Designing a Minibinder Against a Flavobacteriales DUF493 Protein

A phenylalanine sits at the start of a strand in the target, a DUF493 domain-containing protein from Flavobacteriales, just after a loop of serine, asparagine and basic residues. The binder was a 64-residue helical miniprotein.

Target sequence: MTSSQNSEEFYQRFLEKLKISHSWPGMYMFKFIMPTNSSYVDELILIFKDFDINISKKYSSNRKFLSISINIRLDLPEEVIKLYKKTRHFKGLIRL

Starting binder: QNFDKSDALDLIKFLLELMQDSGGISKEEKIQLAPVIFEILDRAGASSELTEFVKKVIERVFKN

This is the structural model for those sequences.
């Protein structure tokens, strides 16, 4: 597991999977899970504002947790990696 | 506890529901989600009995 925790090696493997699992240009779906009352929800969405996106939300049964799905058209798989990296500072965010 | 156990359990339930919904999450995403669930269990101070129950639920998801 030590080499799998190197974030650059993780992103390189992720990039290679994106190239074979999706068509580029094409659609990719980001899925984020966070507490419903997170102060950064609007800031998270703003990262994607310059793209053509569709957003859907799903709440846990007691509505304390929120899943945000962002379906986005991207030209290159590298753009997925760049966008994920922009979300690294959000506390408590689960990135699928 | 810093994080209410009720909140942690609700999150785990939500994550397990997402894993079971075949239309909403890929197999790769399910694989990535399993260790997150166990991290939440650990931080919440979950008993070994609860942790083992969650392990069995996750194993069942991957067998389907």
């Amino acid at each position: 597991m030590t080499s799998s925790q190197n974030s650059e090696e993780f992103y390189q493997r992720f990039l290679e999977k994106l190239k074979i699992s999706h068509s580029w240009p094409g659609m990719y779906m980001f899925k984020f899970i966070m507490p419903t009352n997170s102060s950064y929800v609007d800031e998270l969405i703003l990262i994607f504002k310059d793209f053509d996106i569709n957003i859907s939300k799903k709440y846990s049964s007691n509505r304390k947790f929120l899943s945000i799905s962002i379906n986005i058209r991207l030209d290159l798989p590298e753009e997925v990696i760049k966008l994920y990296k922009k979300t690294r500072h959000f506390k408590g965010l689960i990135r699928l | 506890q810093n994080f209410d156990k009720s909140d942690a359990l609700d999150l785990i339930k939500f994550l397990l529901e997402l894993m079971q919904d075949s239309g909403g999450i890929s197999k790769e995403e399910k694989i990535q989600l399993a260790p997150v669930i166990f991290e939440i269990l650990d931080r919440a101070g979950a008993s070994s009995e609860l942790t083992e129950f969650v392990k069995k639920v996750i194993e069942r998801v991957f067998k389907n």

All structures and binding outcomes described here came from computer prediction, not measurement. Each trial edited the working design, the best so far, and was compared with it.

Trial 1. The edits were K to L at position 13, F to V at 14 and L to M at 15 in helix 1, and E to D at 29 in helix 2. The starting binder had no reliable placement on the target, so it had no contacts to assign. The set was computed to be unfavorable. The variant also lacked a dependable pose, leaving the loss unexplained.

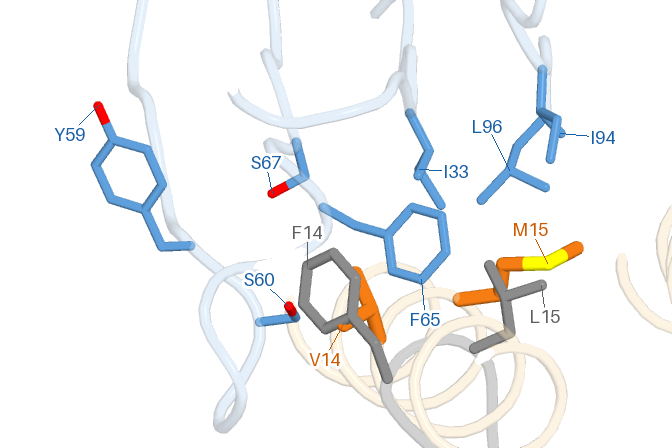
The edits F to V at position 14 and L to M at 15 near target I33, F65 and I94, with old side chains gray, new ones orange and target residues blue. Here and below, any dashes link polar atoms that lie close in one sampled model; only those that persist from model to model count as bonds in the text.

Trial 2. In helix 2, K to Y at position 27 replaced a lysine with no known partner. The computed effect was neutral. The tyrosine found no lasting contact with the target.

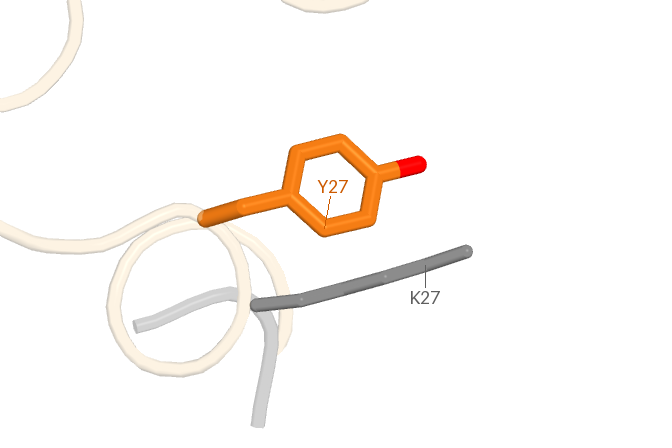
K to Y at position 27, with no target residue near enough to draw.

Trial 3. L to W at position 11 enlarged a helix 1 residue whose contacts were still undefined. Predicted binding was essentially unchanged, and the binder's placement remained uncertain.

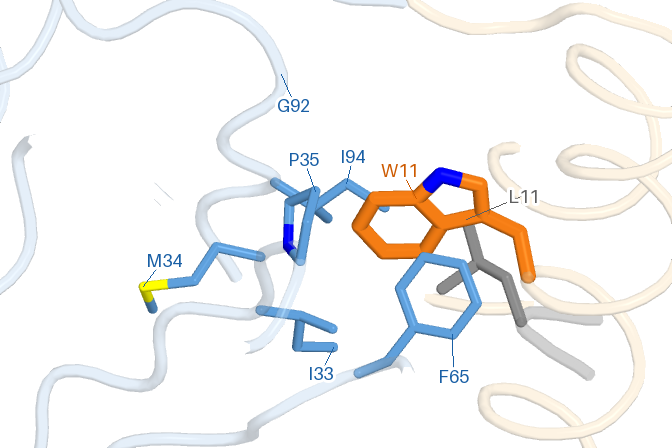
L to W at position 11, with target I33, F65 and I94.

Trial 4. Helix 1 received D to E at position 10, L to E at 11 and K to I at 13, and the following loop I to L at 25. None of the old residues had established contacts. Together these edits were computed to be unfavorable, and no trustworthy pose emerged to show why.

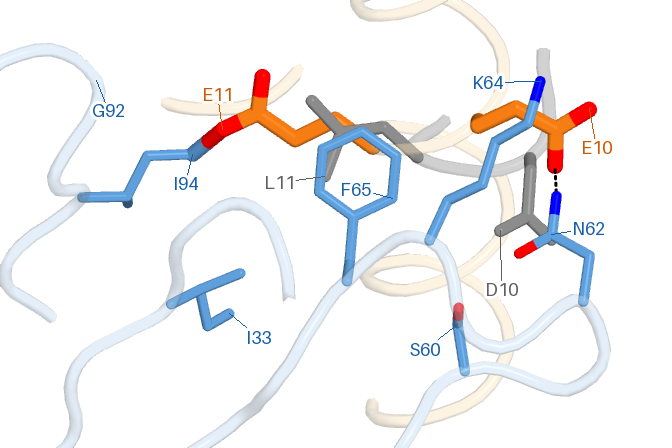
D to E at position 10 and L to E at 11, with target N62, K64, F65 and I94.

Trial 5. F to M at position 3, in the opening loop, accompanied L to M at 11, both in the still unplaced starting binder. The pair was computed to be neutral and was dropped. Binder M3 did lie against target F65, and M11 against target I33, F65 and I94, outlining a hydrophobic patch.

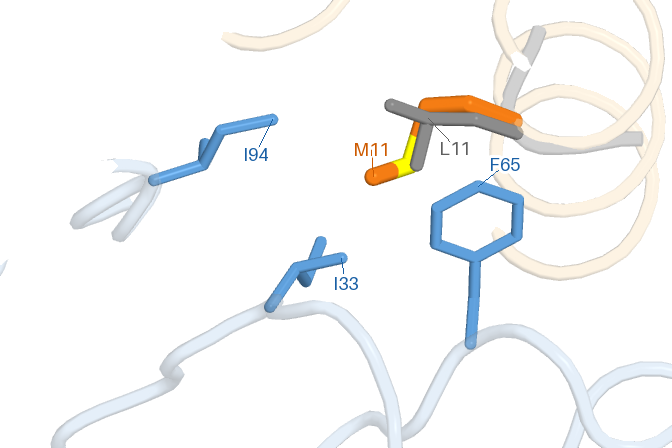
L to M at position 11, with target I33, F65 and I94.

Trial 6. F to M at position 3 was paired with G to S at 24, in the loop between helices 1 and 2. Neither old residue had a defined partner. This combination was computed to be favorable and became the working design. Binder S24 made a backbone hydrogen bond with target K31, while M3 had no persistent contact. Serine may have steadied the loop, though neither edit was tested alone.

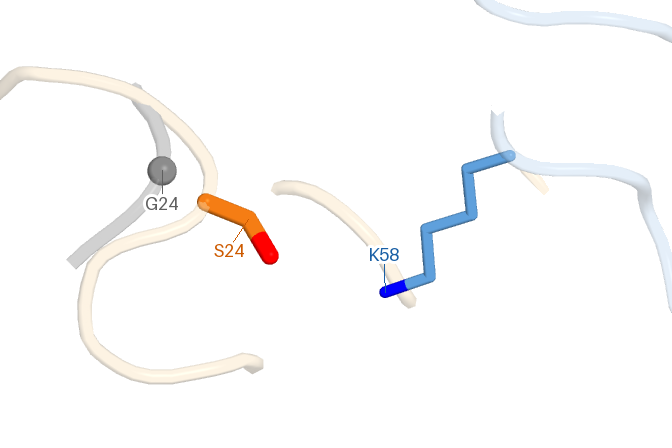
G to S at position 24, with target K58.

Trial 7. D to S at position 10 removed an aspartate that hydrogen-bonded to target N62, formed a salt bridge with K64 and rested on F65. The edit was computed to be unfavorable. Serine kept only the bond to N62, and the binder shifted, suggesting that the negative charge had helped hold helix 1 in place.

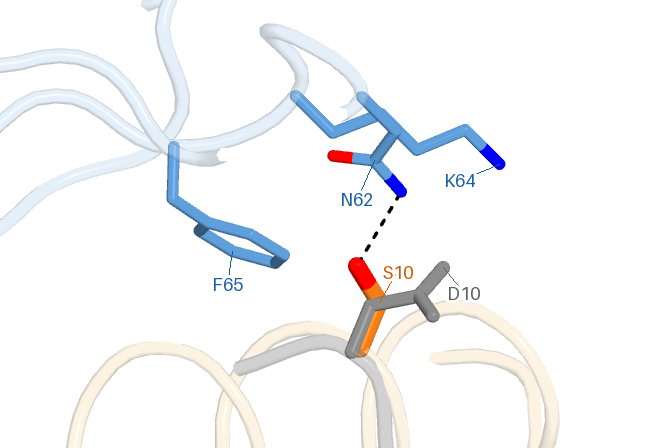
D to S at position 10, with target N62, K64 and F65.

Trial 8. E to M at position 29 replaced a glutamate lying against target K31 and L96. The change was computed to be favorable and was kept. Methionine retained both neighbors and reached target M29, while binder L18 gained contact with target S67. A nonpolar chain probably suited the leucine and the hydrocarbon stem of the lysine better than a carboxylate had.

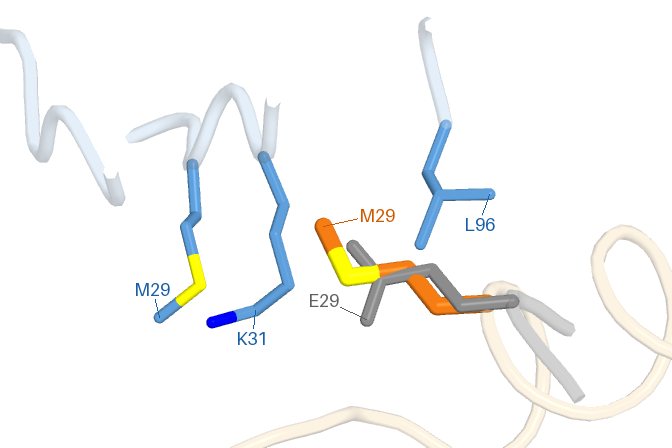
E to M at position 29, with target M29, K31 and L96.

Trial 9. Next door, E to R at position 28 reversed the charge of a residue with no regular target partner. The computed result was favorable, and the arginine joined the working design. It hydrogen-bonded to target Y28, and binder L15 now met target I94. Arginine's long reach and donor groups likely supplied a link that glutamate had not.

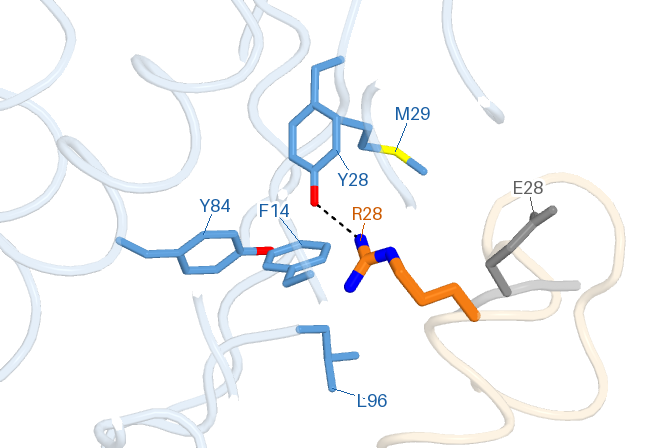
E to R at position 28, with target F14, Y28 and L96.

Trial 10. The edits were D to H at position 10, L to A at 11, L to K at 18 and I to E at 40. Binder D10 had engaged target N62, K64 and F65; L11 had covered F65 and I94; and L18 had touched I33 and S67. Binder I40, in helix 2, had no stable target contact. The set was computed to be strongly unfavorable, and the binder lost its reliable placement. Removing a salt bridge and hydrophobic packing together was a plausible cause, but no single edit could be blamed.

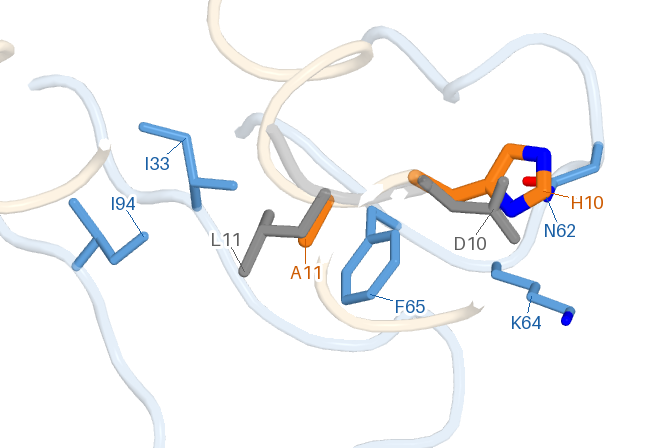
D to H at position 10 and L to A at 11, overlaid on the earlier design's pose, with target I33, N62, K64, F65 and I94.

Trial 11. R to T at position 28 shortened the side chain bonded to target Y28. This was computed to be strongly unfavorable. Threonine only grazed target S21 and H22, while binder D10 lost contact with target F65 and binder L15 with target I94. The arginine had apparently helped seat helix 1 as well.

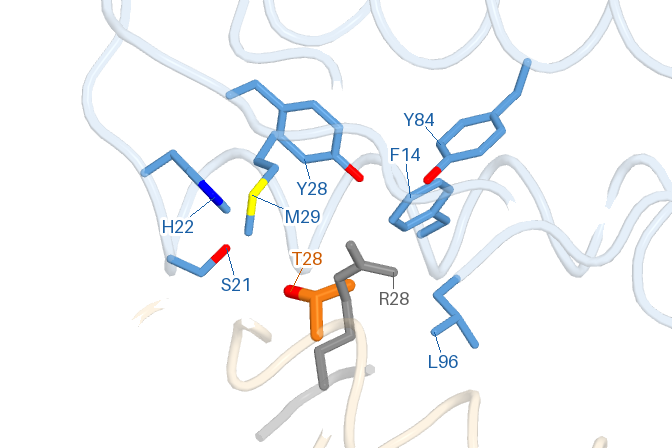
R to T at position 28, with target S21, H22 and Y28.

Trial 12. Q to Y at position 1 changed a residue that brushed target K91, and R to V at 28 replaced the partner of target Y28. The computed effect was strongly unfavorable. Tyrosine still only brushed K91. Valine leaned on target F14 and binder I31 reached target K17, but binder D10 left target F65, and binder S24 lost its bond to target K31. The added packing seemed a poor substitute for the lost contacts.

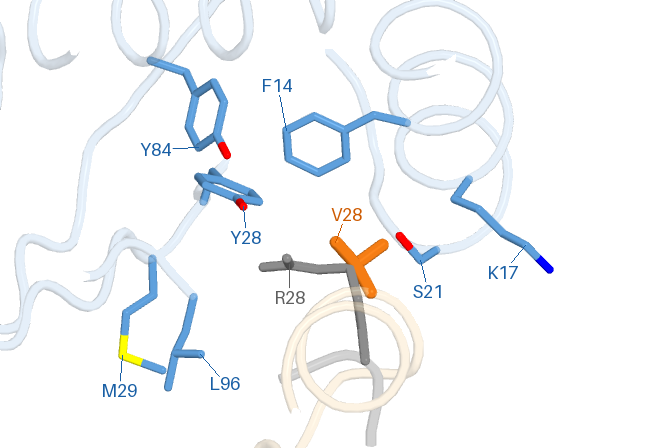
R to V at position 28, with target F14, K17 and Y28.

Trial 13. The edits were S to D at position 22 in the loop, P to G at 35 and D to K at 42 in helix 2, and K to A at 63 in helix 3. None of the old residues consistently touched the target. The group was computed to be favorable and was carried forward whole.

Of the new residues, only D22 engaged the target, forming salt bridges with K31 and K58. Binder S24 traded its backbone bond to target K31 for another hydrogen bond to that lysine, and binder I25 settled against it, while binder F14 and D21 lost hold of target K58. An acid between lysines was the likeliest source of the gain, although it was never isolated.

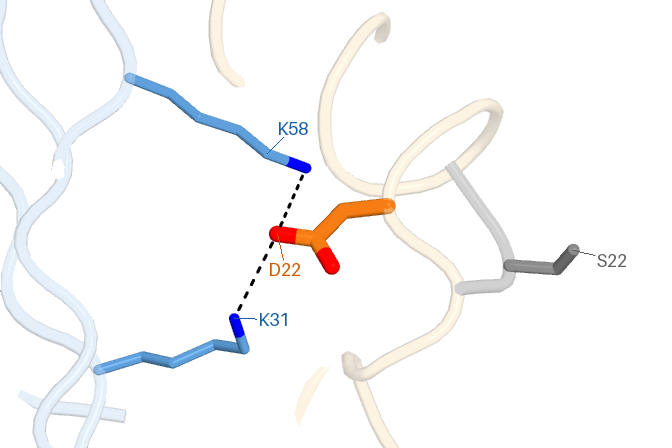
S to D at position 22, with the old binder overlaid on the new pose, beside target K31 and K58.

Trial 14. D to Y at position 10, K to N at 13, L to I at 15 and R to V at 28 were combined. Binder D10 had engaged target N62, K64 and F65, and K13 had skimmed S61. Binder L15 had covered target I33 and I94, while R28 lay on target F14 and bonded to Y28. The combination was computed to be strongly unfavorable.

The pose moved: binder Y10 lay on target S61 and N62, N13 had no lasting partner, I15 kept only I33, and V28 met K17. Despite some new packing elsewhere, binder D22 lost target K58, and helix 2 lost contacts with target K31 and L96. Giving up the polar links at both 10 and 28 probably contributed.

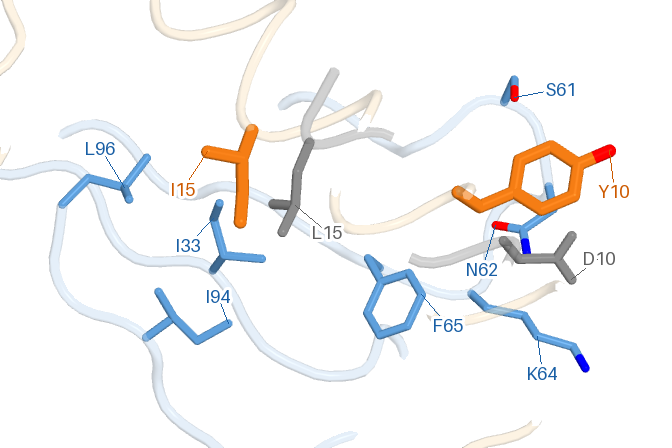
D to Y at position 10 and L to I at 15, with target I33, S61, N62, K64 and I94.

Trial 15. E to D at position 17 shortened a helix 1 acid that had no steady partner on the target. The edit was computed to be neutral and was not kept. Aspartate stayed clear of the target too.

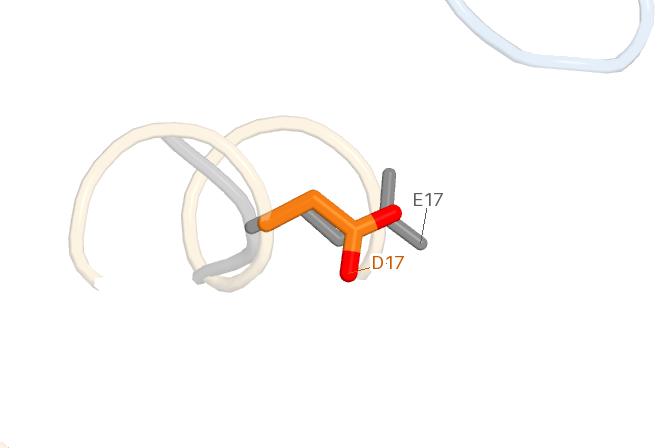
E to D at position 17, with no target residue close enough to show.

Trial 16. In helix 3, E to K at position 59 reversed a charge outside the interface. The prediction hardly changed, and lysine likewise made no lasting contact.

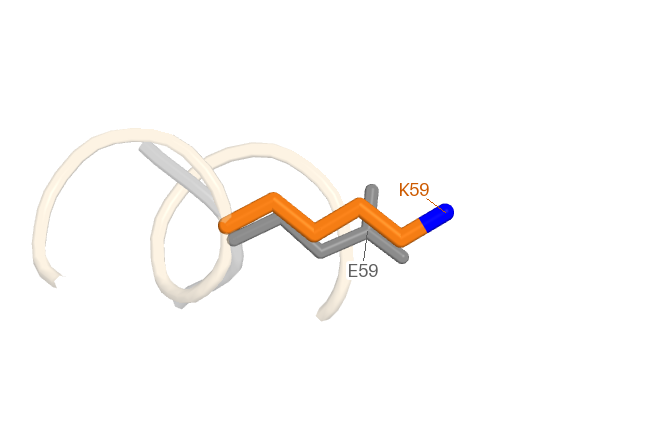
E to K at position 59, with no target residue within drawing range.

Trial 17. E to R at position 39 replaced a helix 2 glutamate that did not engage the target. Its computed effect was negligible. The arginine found no partner, suggesting that added positive charge alone offered little.

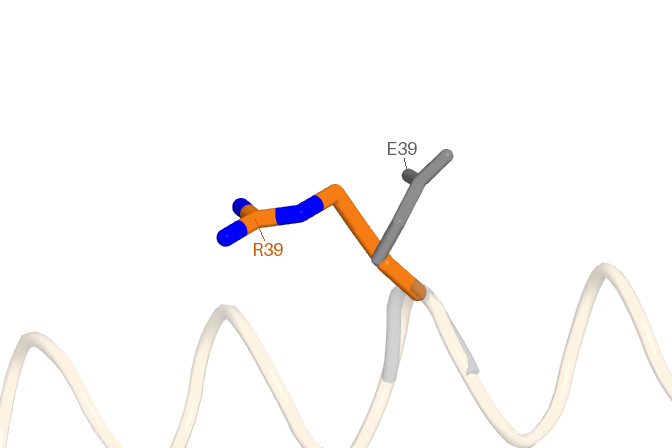
E to R at position 39, with no target residue nearby to draw.

Trial 18. R to V at position 28, now alone, removed the arginine's contacts with target F14 and Y28. It was computed to be unfavorable. Valine held no target residue, and new packing between binder S24 and target M29 did not compensate. Like threonine, valine was probably too short to replace arginine's link to Y28.

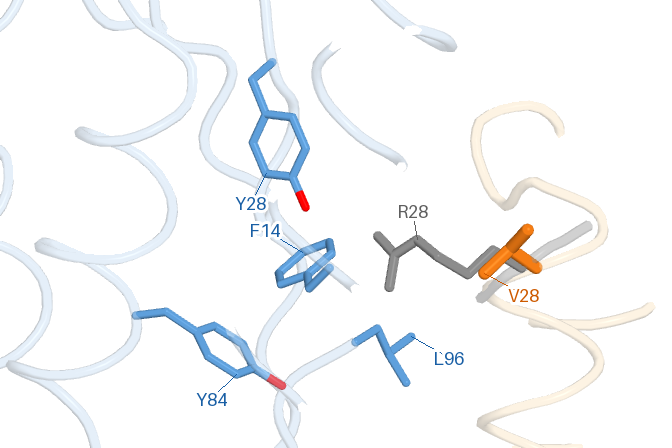
R to V at position 28, with target F14, Y28, Y84 and L96.

The best design overall came from trial 13 and retained the edits of trials 6, 8 and 9. It was computed to be far more favorable than the start, with a confidently predicted interface.

Final binder: QNMDKSDALDLIKFLLELMQDDGSISKRMKIQLAGVIFEILKRAGASSELTEFVKKVIERVFAN

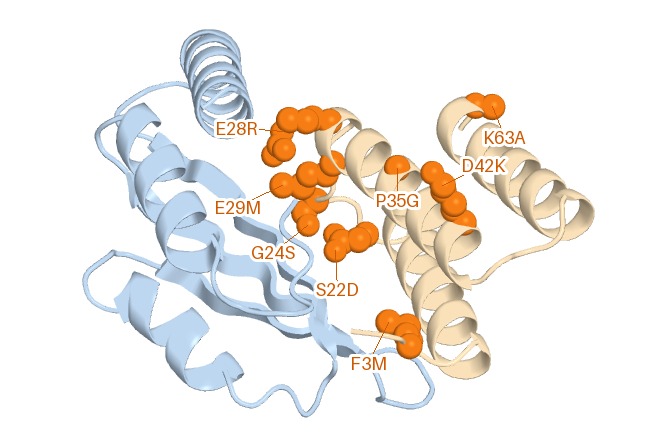
The final complex, with the target pale blue, the binder pale orange and side chains that differ from the start as orange spheres.

The predictions favored a hydrophobic center edged with polar links. On helix 1, binder L11, F14, L15 and L18 covered the patch around target I33, F65, S67 and I94, with F14 also reaching Y59, S60 and L66. On helix 2, binder M29, Q32 and L33 lay against target L96, and V36 against I94. Most of these positions were never varied alone, but methionine was preferred to glutamate at 29.

At the edges, the favored design placed acids opposite target lysines: binder D7 and D10 at K64, and D22 at K31 and K58, with binder S24 and I25 also meeting K31. Position 28 did best with arginine, long enough to lie on target F14 and bond to Y28. The predictions argued against short branched residues at 28, against losing the acid at 10 and, less certainly, against small or charged residues in the hydrophobic center. Edits at 17, 27, 39 and 59 made little difference.